# Designing a minibinder for a DUF1508 domain-containing protein

The target is a DUF1508 domain-containing protein from Dermacoccaceae.

Target sequence: MSTTTPDTAAHTRDEVCAFLKVRFSGERRFVFVTPSYGTTRLKFHAAMIPTRARAIAAAEAQLEHASEYGIEAVAVMQGGRRVFHRLAATAKEAAR

Starting binder: SPPREFFIERKGDYLVARSEDGREIARMDIRKKEVRIIDKEFIPEEERIVARLKWMLYLLRSQ

All structures and effects described here are a model's predictions, plausible but untested by experiment.

## The helix end and the N-terminal segment

The first step, Y58H in the binder's helix, is expected to enhance affinity greatly. Tyrosine and histidine both rest against target Y69, so the contacts do not explain the gain, though the smaller, more polar ring may fit there more comfortably. This design becomes the current lead.

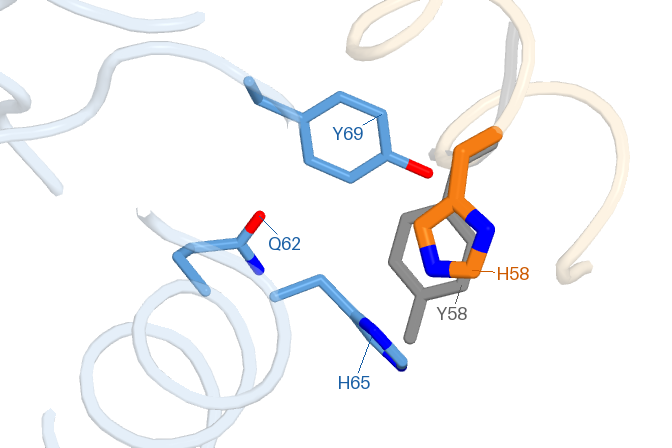
Y58H near target Q62, H65 and Y69, with the old side chain gray, the new one orange and the target's residues blue. These views use one predicted model apiece and draw its polar contacts as dashes; the text goes by what most predictions agree on, which may be fewer bonds.

F7M, in the binder's first strand, is expected to reduce affinity. Phenylalanine lies across target V31, T40 and R41, whereas methionine reaches V31, T39 and T40 but leaves R41. A flat ring probably covers this surface better than a flexible chain, and F7 stays.

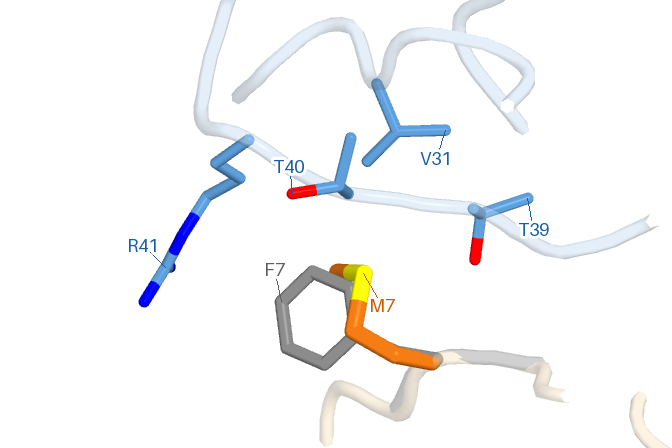
F7M with target V31, T39, T40 and R41.

Pairing P3L with E5D in the N-terminal loop lowers predicted affinity. Leucine meets target G26 as proline did. The shorter aspartate trades a salt bridge with target R29 for one with R41 and sits near the like charge of target E27. Either substitution could be responsible, and neither is kept.

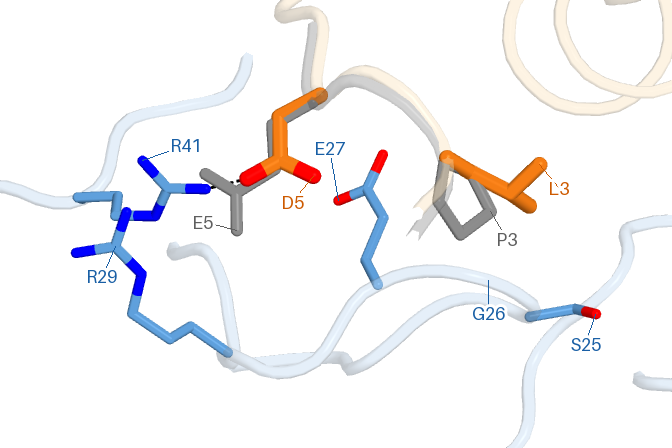
P3L and E5D with target S25, G26, E27, R29 and R41.

## The strand pairing and the helix face

I8Y with R52W is expected to reduce affinity sharply, and the model can no longer place the binder reliably. In the current lead, I8 lies against target G38 and hydrogen-bonds through its backbone to T39, while binder R52 rests on target F24 and pairs with E27. Added bulk or lost charge could be the cause.

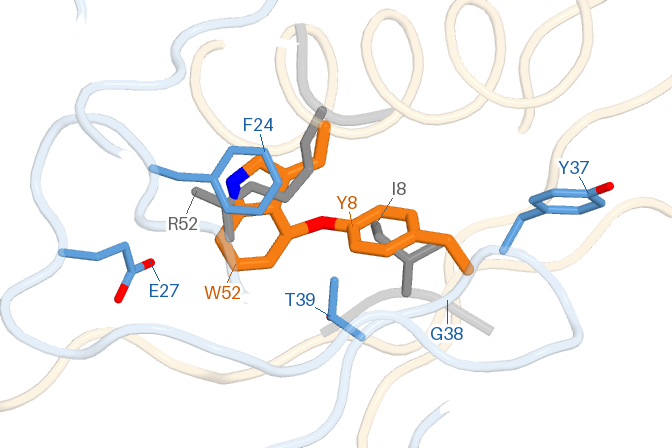
I8Y and R52W with target F24, E27, Y37, G38 and T39.

A large loss of affinity is also expected from R48I, again with no dependable binding mode. This helix arginine forms a salt bridge with target E27, which isoleucine cannot do, so the charge pair may help position the helix. R48 stays.

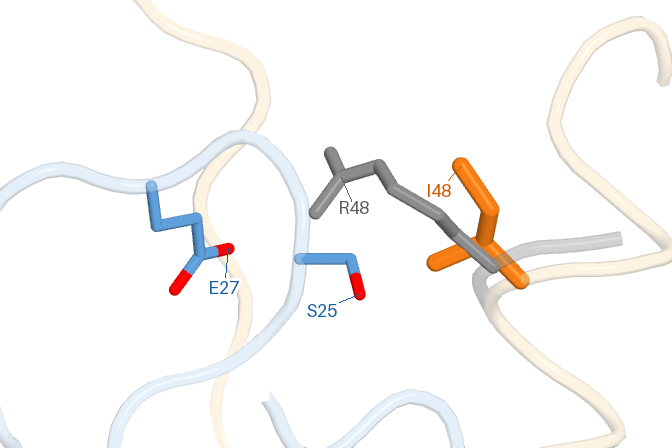
R48I with target S25 and E27.

Together, I8L and L60I are expected to enhance affinity. L8 preserves the contact with target G38 and the backbone bonds to T39. I60 still touches target Y37, and neighbouring binder L59 now joins it. Better packing around that tyrosine may explain the gain, though neither substitution can be credited alone. Both enter the current lead.

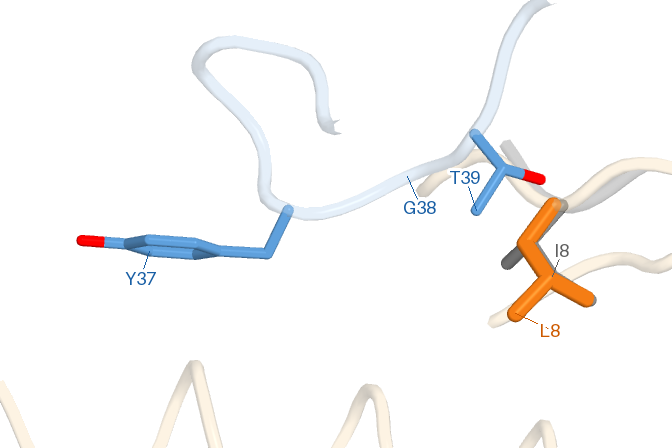
I8L with target Y37, G38 and T39.

With M56W in the helix, expected affinity falls steeply and the binder's placement becomes uncertain. Methionine fits against target Y37 and G38, where a rigid indole probably finds too little room. M56 is retained.

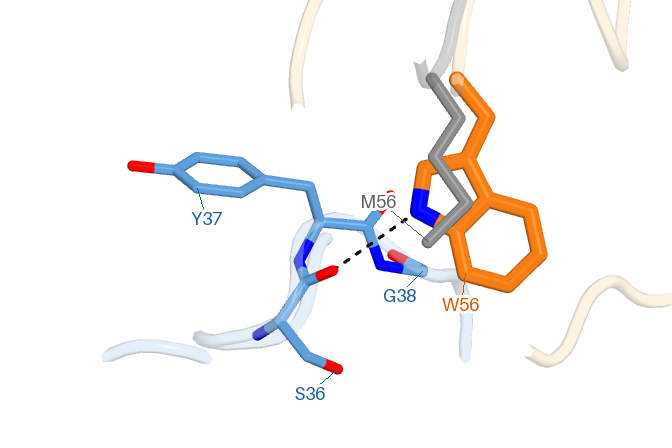
M56W with target S36, Y37 and G38.

L8N plus E20W is expected to leave affinity essentially unchanged. Asparagine keeps the strand pairing and adds a side-chain hydrogen bond to target T39. Tryptophan gives up the salt bridges from binder loop residue E20 to target R29 and R41 and finds no lasting partner. Binder E5 also loses target R29, and binder M56 loses target G38. Gains and losses may cancel, and the current lead stands.

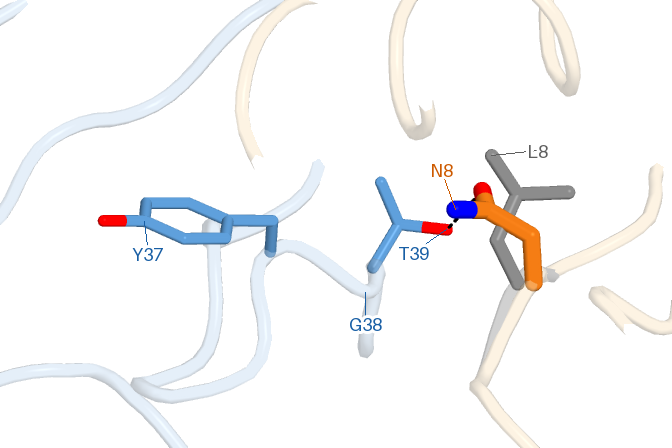
L8N with target Y37, G38 and T39.

## The target's sheet and nearby arginines

Combining F7D and K54W is expected to reduce affinity substantially. D7 forms a salt bridge with target R41 but abandons V31. In the helix, W54 only grazes target Y69, against which lysine had rested, and binder A51 loses that ring too. The new charge pair apparently cannot make up for the lost packing, and both substitutions are dropped.

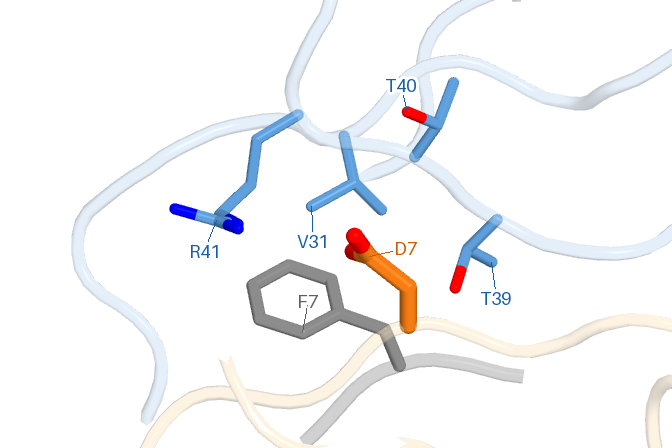
F7D with target V31, T39, T40 and R41.

E5D with L59F brings a large drop in expected affinity. Aspartate holds target R41 but no longer reaches R29. F59 extends from target Y37 to A61 and Q62, while binder W55 loses target I71 and binder I60 loses Y37. The larger ring may displace the helix, although the shortened acid could matter too. Neither is adopted.

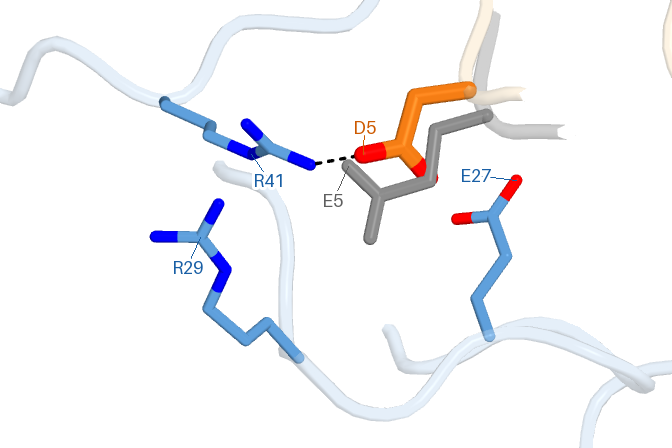
E5D with target E27, R29 and R41.

The next step, P3A with L8F, is expected to reduce affinity markedly. A3 no longer holds target G26. F8 scarcely meets target G38 and loses the backbone bonds to T39, while binder F7 slips off target V31. The ring may be prying the strands apart, and the pair is discarded.

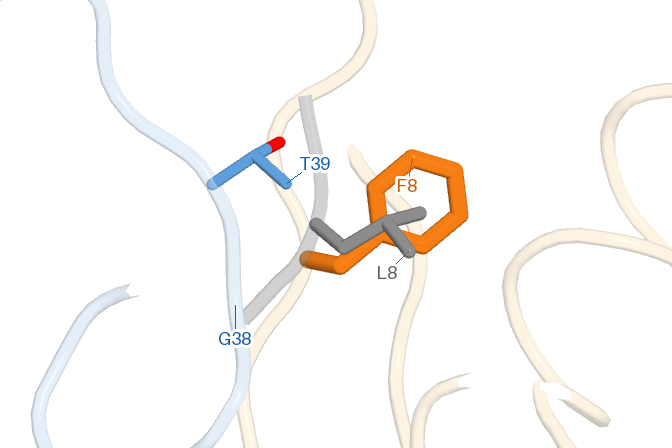
L8F with target G38 and T39.

Predicted affinity falls far when F7A and L59A are introduced together. A59 still contacts target Y37, but A7 merely brushes T39, giving up V31 and R41. Binder W55 also loses target I71. Uncovering the target's sheet is a plausible cause, though the effects are not separated. The current lead is unchanged.

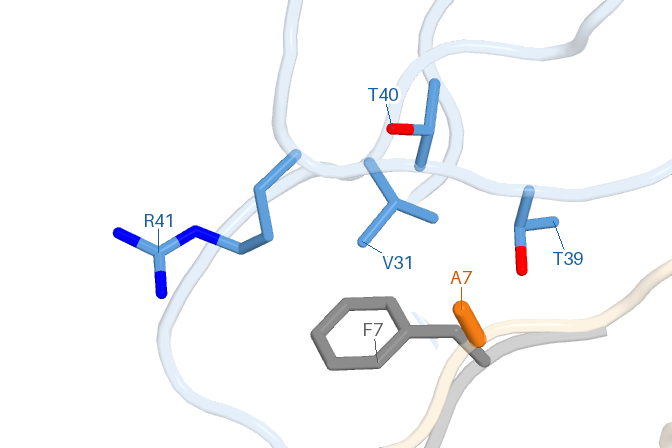
F7A with target V31, T39, T40 and R41.

## Around target G38, Y69 and E27

R4F with M56L is expected to reduce affinity considerably. Binder loop position 4 hardly engages the target with either side chain, although binder F6 gains a backbone hydrogen bond to target E27. L56 keeps target Y37 but misses G38, and binder L59 loses Y37. Branched leucine may fit less well than slender methionine, and neither substitution is carried forward.

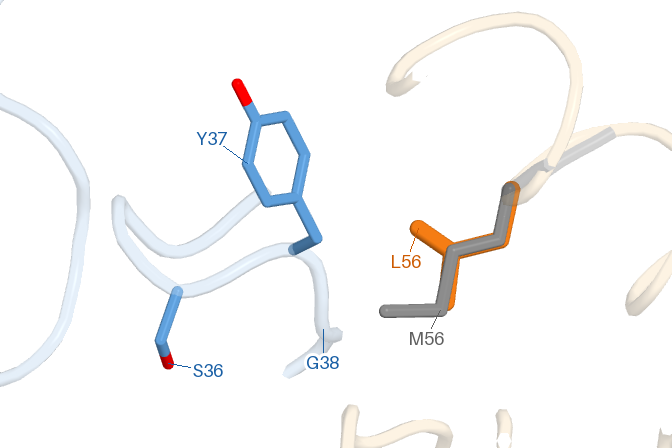
M56L with target S36, Y37 and G38.

For L8F with K54L, the expected loss of affinity is severe, and no convincing complex emerges. The substitutions affect the strand pairing at target T39 and the helix contact with target Y69. Every variant with an aromatic residue at position 8 has fared badly, suggesting crowding, but each carried another substitution. The current lead keeps L8 and K54.

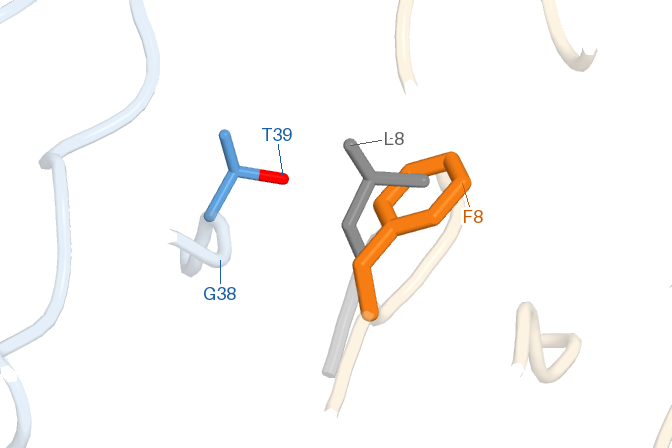
L8F with target G38 and T39.

R48G with K54M is expected to reduce affinity. M54 keeps the contact with target Y69, but glycine forfeits the arginine's salt bridge to target E27 and its hydrogen bond to the S25 backbone. As with R48I, the missing charge is a likely contributor, though the contacts do not show why this loss is milder. Both are set aside.

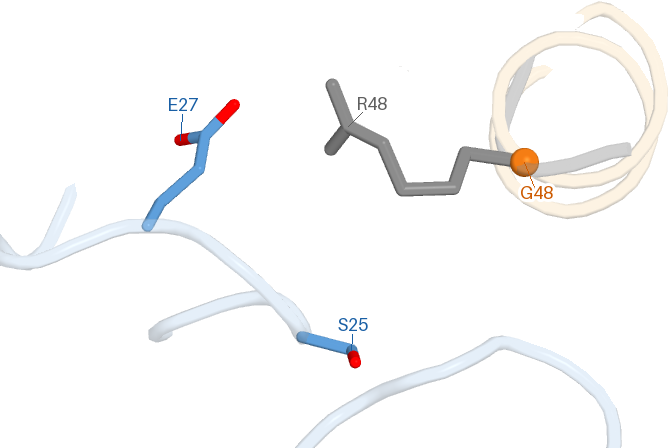
R48G with target S25 and E27.

On its own, R52Y is expected to reduce affinity strongly. Tyrosine still lies on target F24 and gains a hydrogen bond to the S25 backbone, but the salt bridge to E27 disappears, as does that between binder E20 and target R29. Arginine probably suits this site because it offers both a nonpolar stem and a positive tip, and it stays.

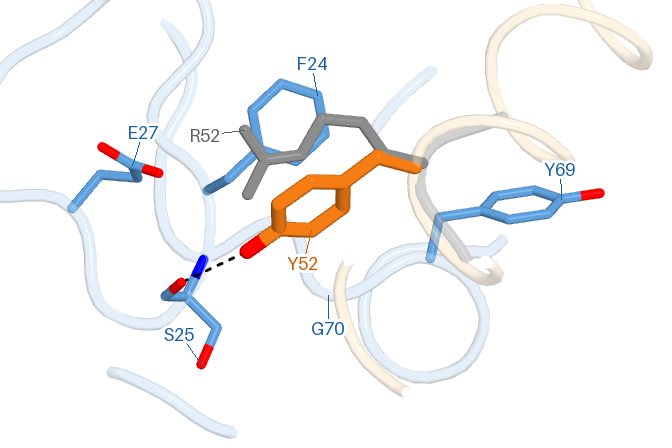
R52Y with target F24, S25, E27, Y69 and G70.

## What the target wants

The best design carries I8L, Y58H and L60I. It is expected to have much higher affinity than the starting binder, and its interface is modelled with confidence.

Final binder: SPPREFFLERKGDYLVARSEDGREIARMDIRKKEVRIIDKEFIPEEERIVARLKWMLHLIRSQ

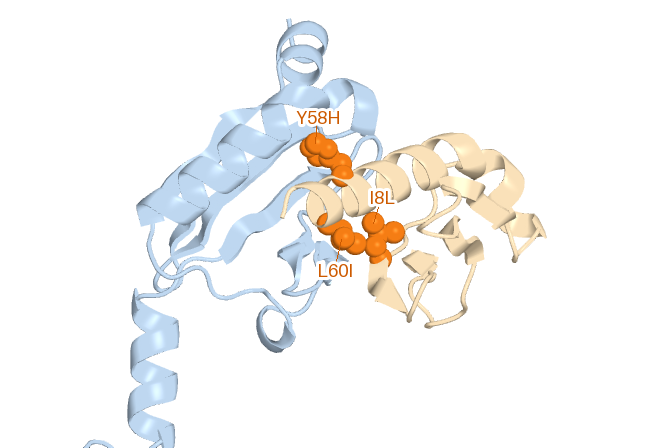
The final complex, with the target pale blue, the binder pale orange and side chains that differ from the start as orange spheres.

The predictions favor a binder strand that pairs with target T39, with phenylalanine at position 7 covering target V31 and R41 and a medium-sized, nonaromatic residue at position 8. On the helix, they favor arginines at 48 and 52 facing target E27, methionine at 56 over target Y37 and G38, histidine at 58 beside target Y69, and aliphatic residues at 59 and 60 around Y37.

Binder W55, never substituted, sits among target F24, V33, T39, Y69 and I71 and hydrogen-bonds to Q62, so it appears to be the central anchor. Binder E5 and E20 complement target R29 and R41, although the evidence that E20 is needed is weak.

The predictions argue against losing either helix arginine, replacing the ring at 7 or putting tryptophan at 56. Less certainly, since these came in pairs, they disfavor aromatic residues at 8 and aspartate at 5.